Interviewer: How does a small helical binder hold on to a surface crowded with arginines, with exposed hydrophobic side chains among them? That is the problem at this site on a DNA-binding response regulator of the OmpR family, from Burkholderiaceae.

The target sequence is: MQKSDLHVLHVDDDEVVCQVLGSFFASRGVRFTAVHSADHLESTIDNLRPSIVVLDLMLPRVDGLTALRRLREHDKTTPVIMLTALADETERIVGLEMGADDYIGKPFLPRELLARIHAVLRFGSGQSTRPMSAAPDRIRFGRFELTLSRQTLSKDGVSVKIGESELLILAHLASRPMQVISREALVRLLEARSGSSCTRSIYVAILRLRRIVEINPEQPRVIQTVRTRGYMFVPESESESTDAKAAE

The starting minibinder, 68 residues long, is: GEEEKRRAFNILIKVLEEIAKNFPKLREDAEYIKRYLLANPEDYTEEQFEEIREQVIEEAEEEARRSQ

Co-folded model of the target and the binder:
Amino acid sequence: MQKSDLHVLHVDDDEVVCQVLGSFFASRGVRFTAVHSADHLESTIDNLRPSIVVLDLMLPRVDGLTALRRLREHDKTTPVIMLTALADETERIVGLEMGADDYIGKPFLPRELLARIHAVLRFGSGQSTRPMSAAPDRIRFGRFELTLSRQTLSKDGVSVKIGESELLILAHLASRPMQVISREALVRLLEARSGSSCTRSIYVAILRLRRIVEINPEQPRVIQTVRTRGYMFVPESESESTDAKAAE
Amino acid sequence: GEEEKRRAFNILIKVLEEIAKNFPKLREDAEYIKRYLLANPEDYTEEQFEEIREQVIEEAEEEARRSQ
Repeated sequence: MQKSDLHVLHVDDDEVVCQVLGSFFASRGVRFTAVHSADHLESTIDNLRPSIVVLDLMLPRVDGLTALRRLREHDKTTPVIMLTALADETERIVGLEMGADDYIGKPFLPRELLARIHAVLRFGSGQSTRPMSAAPDRIRFGRFELTLSRQTLSKDGVSVKIGESELLILAHLASRPMQVISREALVRLLEARSGSSCTRSIYVAILRLRRIVEINPEQPRVIQTVRTRGYMFVPESESESTDAKAAE
Repeated sequence: GEEEKRRAFNILIKVLEEIAKNFPKLREDAEYIKRYLLANPEDYTEEQFEEIREQVIEEAEEEARRSQ
């Protein structure tokens, strides 16, 4: 067997998405194979031996969750990332319980998908301190520590004054690093907390959040805008220099 | 179009300047938002400028009520 180069198997009936991803991965030297249904997913994996499978939940005839369940009855080791419409935490939980290794919501950028692929393969290889299977209560980024259960933010160990809306948004984004979260999803998050139809501007909340967490708020690096799509939390560990430091 | 976006931007900047002048408790925030928008005007649409304006005006009106 060849030593593994990164080979992505993508299962998606949208030919345009497949072409966009194919061009992107080719430009990064990543082998990319697209198939348009899950009908023969198990045998396709056996023949190709991909490094990872990216599986669209919204396939027309075969439910992606059904395809995942069938795959996991036979193959428990090939990593799987599920793609779904932005949204439904229930679908995310079910997919992870069925044996998906990660989950990414549409719309997404190709570079966002690649970062998630690297993260899944890095943890599966055991090259870094293995993350706990449960979502962490504390999230560290830069000089900050966010404690989810207490809903507090500190910088260099000192409590940071932060508005409720900004804290809720930060917690949601930071819990889902490298995932694009739409404006509409953030509106729903805030409305769920208030118990009413709140029309607070997400754009103002993001501006204020950036003022707090960014080294240079006017050129944000942590809370990034993905034009026309939403916002994404980019932790320092997603840079090559951060990965090198973690590997020490 | 582009002219409507420019008008919405200019109105928002003027609103932020008036808030900073008249509401000491909101001054630092209004000045920050103004600096951000001046540095990143192309990140926004006309509709987004209007949405921001509506919120900062609402907050200024709320602050005015607390001061009475």

Designer: Every structure and outcome here comes from prediction, and none from measurement. The binder's Y32 and Y36 in helix 2 cover target L207, while I52 in helix 3 meets target Y203 and V204. Around them, acidic binder residues pair with target R183, R200, R208 and R211. Each variant is compared with the reference, the best design so far.

Interviewer: What happens with E50I? The binder's E50, in helix 3, has no lasting contact with the target.

Designer: It ranks better and becomes the reference. I50 makes no lasting contact either, and binder Q55 stops leaning on target R200. The contacts do not explain the gain.

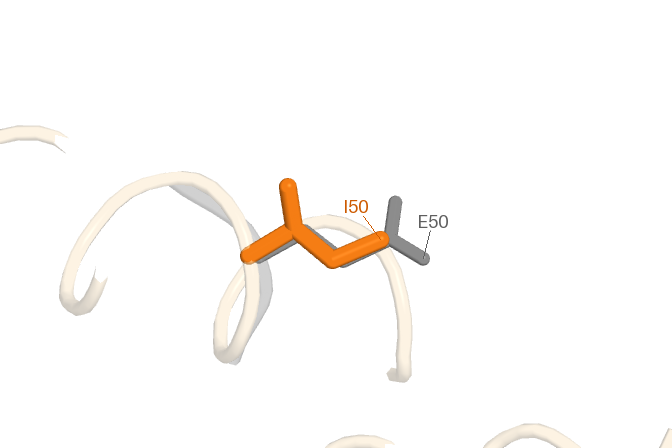
E50I, with the old side chain gray and the new one orange; target residues, blue in close-ups, are too distant to be drawn here. Throughout, dashed lines are the polar contacts of just the one model drawn; the text counts only contacts that most of the models share.

Interviewer: Q48E/E58M changes helix 3 as well. Q48 rests against target Y203 and hydrogen-bonds to it, while E58 has no regular partner on the target.

Designer: The predicted effect is large and positive, so both substitutions are carried forward. E48 keeps the Y203 interactions and adds a salt bridge to target R183. M58 only grazes target T199, and binder E51 loses its hydrogen bond to target S201. The new charge pair is a plausible reason, but neither substitution is tested alone.

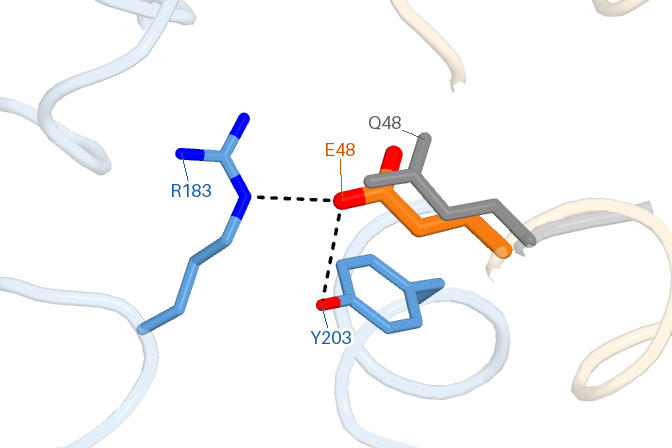
Q48E beside target R183 and Y203.

Interviewer: What about F23N, at a binder loop position that does not engage the target?

Designer: The ranking is essentially unchanged, and the reference stays. N23 also remains clear of the target.

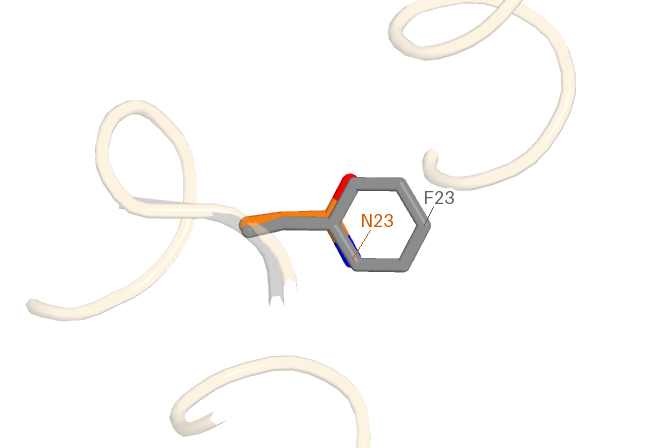
F23N, with no target residue near enough to draw.

Interviewer: And N10D/F23N? The binder's N10, in helix 1, is off the interface, like F23.

Designer: The predicted effect is about neutral, so neither is adopted. Neither new residue finds a target partner, which suggests that negative charge placed just anywhere does little, even against a site rich in arginine.

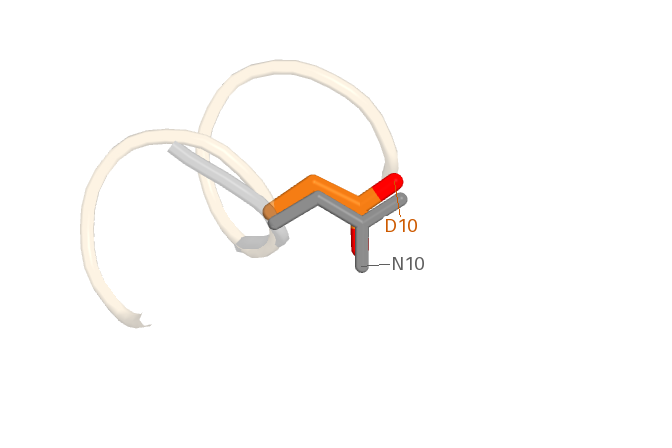
N10D, with no target residue within drawing range.

Interviewer: F23N/L26Q pairs the loop substitution with one in helix 2. Neither F23 nor L26 holds a contact with the target.

Designer: This pair is favored by the calculation and joins the reference. Both new side chains stay off the interface, so contacts offer no explanation. Since F23N alone is neutral, L26Q appears to make the difference, by itself or together with N23.

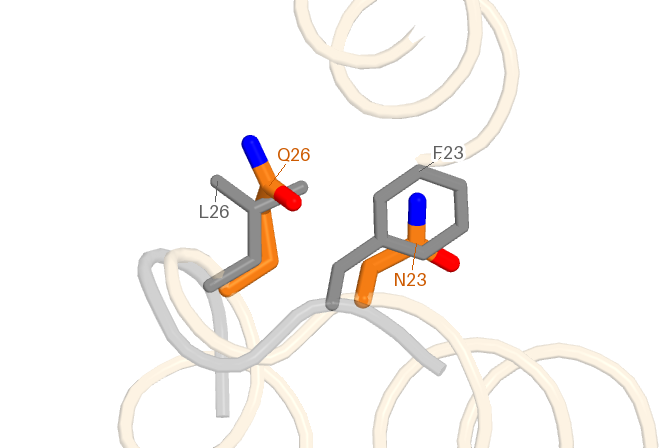
F23N and L26Q, with no target residue close enough to show.

Interviewer: In helix 2, the binder's A39 just brushes target E218. How does A39K fare?

Designer: It is predicted to weaken binding greatly, and A39 stays. The lysine lies against target Q219 without forming a salt bridge to E218. Binder D29 gains a salt bridge to target R211, but binder Y32 loses a hydrogen bond that the reference makes to the R211 backbone. The longer side chain may nudge helix 2 out of position.

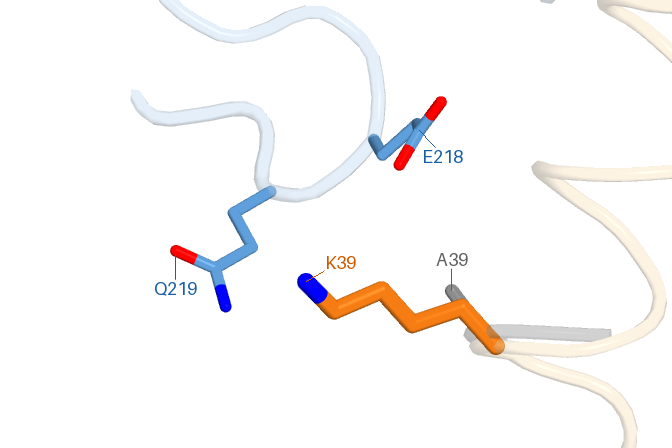
A39K with target E218 and Q219.

Interviewer: Take R35I/E51D. R35, in helix 2, forms a salt bridge with target E218. E51, in helix 3, touches target S201 and Y203 and, in this reference, hydrogen-bonds to S201.

Designer: That variant ranks far worse and is dropped. The prediction cannot place it reliably on the target. Losing the charge pair could matter, as could the shorter reach of aspartate, but the two effects cannot be separated.

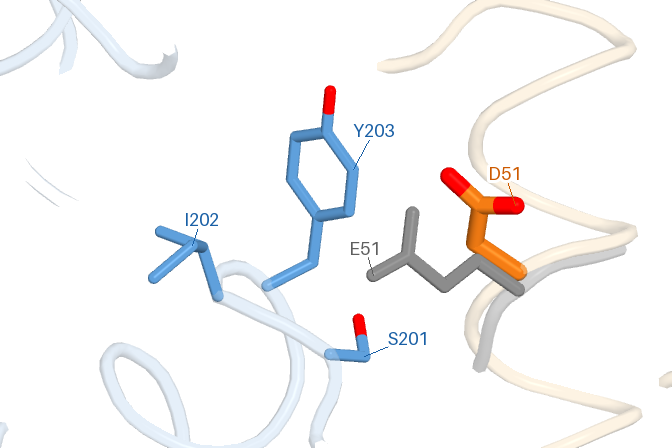
E51D near target S201, I202 and Y203.

Interviewer: E48D keeps the charge on a side chain one carbon shorter. The binder's E48 currently reaches both R183 and Y203 on the target.

Designer: It is expected to hurt considerably, so E48 remains. D48 still touches and hydrogen-bonds to Y203, but the salt bridge to R183 passes to binder E51. Binder Y44 comes against Y203, and binder Y32 loses its bond to the target's R211 backbone. Glutamate's length seems necessary to serve both partners from this position.

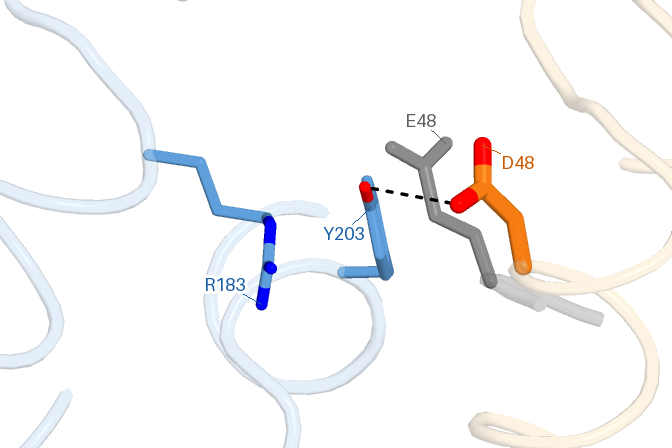
E48D with target R183 and Y203.

Interviewer: What of A39H/Q55W? A39 lightly touches target E218. Q55, in helix 3, lies against target T199, S201 and V204 and hydrogen-bonds to the backbone of R200 and S201.

Designer: The calculation strongly disfavors it, and the reference holds. H39 rests on E218 and W55 on R200, S201 and V204, but without those backbone bonds. The binder also loses E48's salt bridge to target R183 and Y32's bond to target R211. New contacts from binder D29, R35 and E42 to target R211, E218 and R227, respectively, apparently do not compensate. Bulk at either position could be responsible.

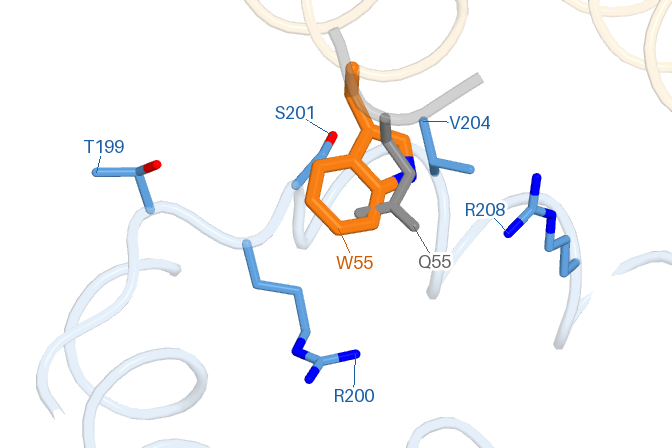
Q55W among target T199, R200, S201, V204 and R208.

Interviewer: E51N puts a shorter, neutral amide where the binder's glutamate contacts target S201 and Y203. What follows?

Designer: It is predicted to strengthen binding, and N51 enters the reference. It keeps the hydrogen bond to S201 and the contact with Y203, though it no longer sits snugly against S201. Perhaps a neutral side chain supplies that bond without repelling the binder's nearby E48.

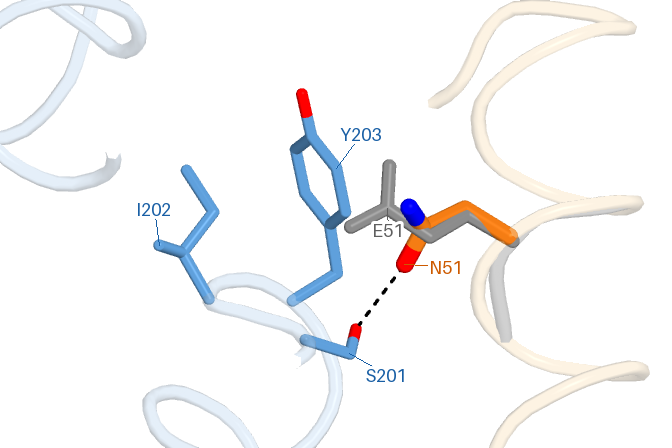
E51N beside target S201, I202 and Y203.

Interviewer: D43Y/E48W exchanges two acids for aromatics. D43, in a binder loop, now touches target T225 and pairs with R227, while E48 engages target R183 and Y203.

Designer: The predicted effect is strongly negative, and neither is kept. No dependable bound arrangement emerges. Each substitution removes an arginine's acidic partner and adds bulk, so either could be the cause.

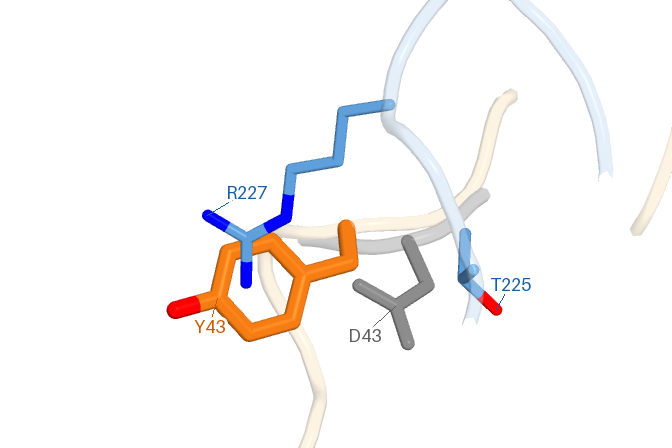
D43Y, with the variant laid onto the earlier design's pose, near target T225 and R227.

Interviewer: And E48R, reversing the binder's charge next to target R183 and Y203?

Designer: It ranks far worse, leaving E48 in place. Its position on the target is too uncertain for contacts to be read, but replacing attraction to R183 with repulsion is a likely reason.

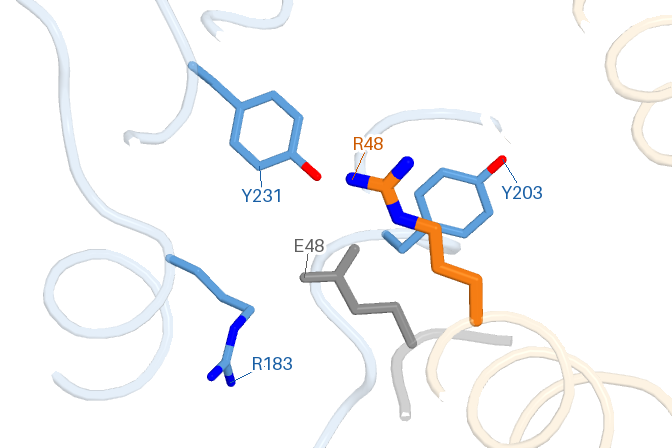
E48R with target R183, Y203 and Y231.

Interviewer: Consider Y32K/E59N. Y32 covers target L207, R211 and P217 and hydrogen-bonds to the L207 backbone. E59, in helix 3, forms a salt bridge with target R208.

Designer: Together they are expected to hurt badly and are discarded. The model gives no trustworthy complex. Lysine would put positive charge among arginines in place of a ring, and asparagine cannot form the salt bridge; both may contribute.

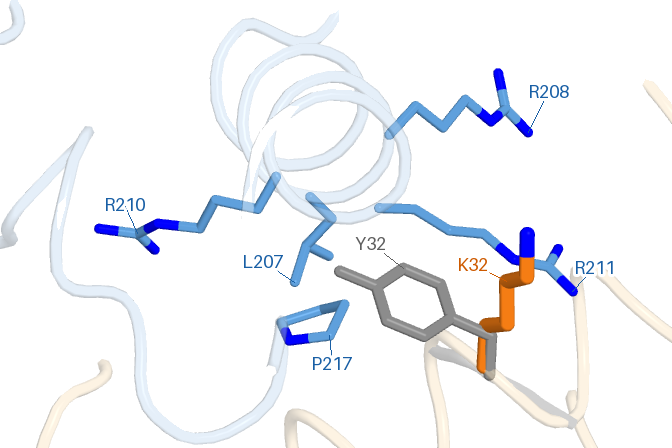
Y32K, with the variant superimposed on the earlier design's pose, among target L207, R208, R210, R211 and P217.

Interviewer: How about N40F/I52Y? The binder's loop residue N40 hydrogen-bonds to the backbone of target E218, and I52 nestles against target Y203 and V204.

Designer: This pair is heavily disfavored by the calculation, so the reference stands. Its docking is unresolved. Phenylalanine's side chain cannot make that hydrogen bond, and tyrosine may be too large for isoleucine's space, but their separate costs are unknown.

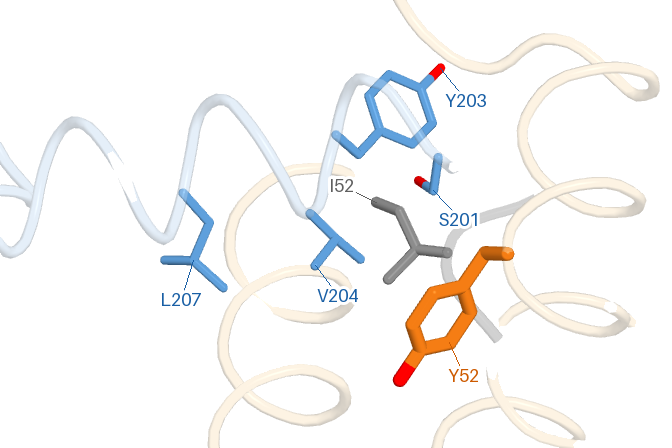
I52Y with target S201, Y203, V204 and L207.

Interviewer: Y32W keeps an aromatic where the binder's tyrosine lies over target L207, R211 and P217. How does it compare?

Designer: It ranks worse, and Y32 is retained. Tryptophan preserves the hydrogen bond to the L207 backbone and still meets R211 and P217, but trades its close fit against L207 for target E218. Binder R35 also settles against E218, and target R227 exchanges its salt bridge with binder D43 for a bond to the binder's E42 backbone. Tyrosine probably fits the hydrophobic patch more closely.

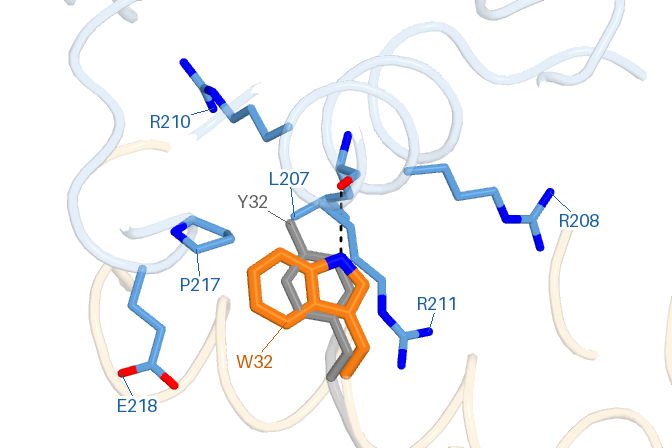
Y32W among target L207, R208, R210, R211, P217 and E218.

Interviewer: Q55V puts a small hydrophobic residue where the binder's glutamine bonds to the backbone of target R200 and S201. What is the result?

Designer: Binding is predicted to weaken sharply, so Q55 stays. Valine still touches target S201 and V204 but loses T199 and the backbone bonds, while binder E28 gains a salt bridge to target R211. The tryptophan variant lacks those bonds too, which suggests that the amide matters here.

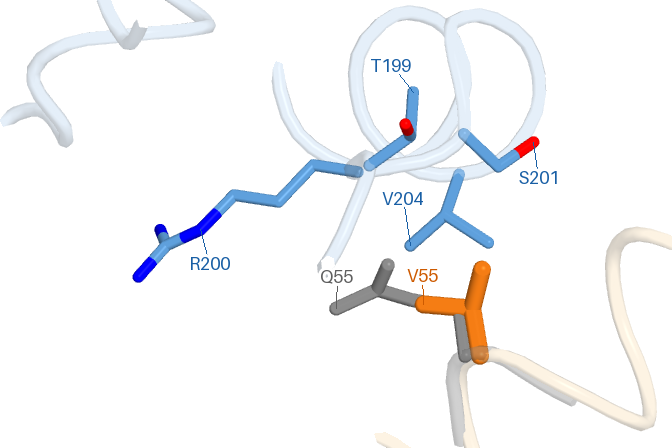
Q55V with target T199, R200, S201 and V204.

Interviewer: What does E59R do, given that the binder's E59 pairs with target R208?

Designer: Its predicted effect is large and negative, and it is not adopted. No binding geometry can be assigned with confidence. An arginine facing R208 would presumably be repelled.

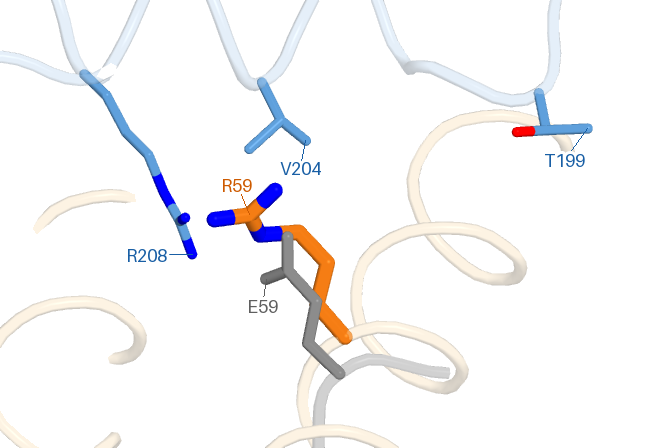
E59R near target T199, V204 and R208.

Interviewer: Which design is best overall?

Designer: The one carrying F23N/L26Q/Q48E/E50I/E51N/E58M. It ranks far better than the start, and its interface is predicted with confidence.

Its sequence is: GEEEKRRAFNILIKVLEEIAKNNPKQREDAEYIKRYLLANPEDYTEEEFINIREQVIMEAEEEARRSQ

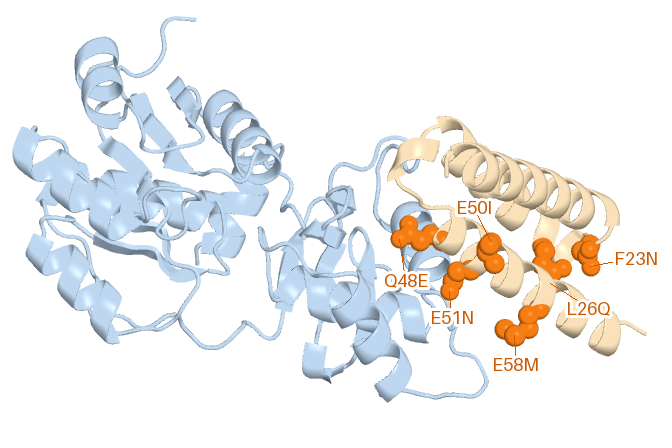
The final complex, with the target pale blue, the binder pale orange and the side chains that differ from the start as orange spheres.

Interviewer: So what does this target want from a binder?

Designer: The predictions favor a hydrophobic center ringed by well-placed charges. In the center, binder Y32, I33 and Y36 cover target L207, and I52 meets target Y203 and V204. Around it, binder E48 pairs with target R183, D29 and E59 with R208, D43 with R227, and R35 with E218. The binder's amides supply hydrogen bonds: N40 and Q55 to the target backbone, and N51 to S201.

Single substitutions give the clearest support for tyrosine at 32, alanine over lysine at 39, glutamate at 48 and 59, asparagine at 51 and glutamine at 55. The other roles rest on modelled contacts or paired substitutions. Off the interface, I50 and N23 with Q26 are favored for unclear reasons. The predictions disfavor positive charge at 48 or 59, a shorter acid at 48, a larger ring at 32, a long side chain at 39 and loss of the amide at 55.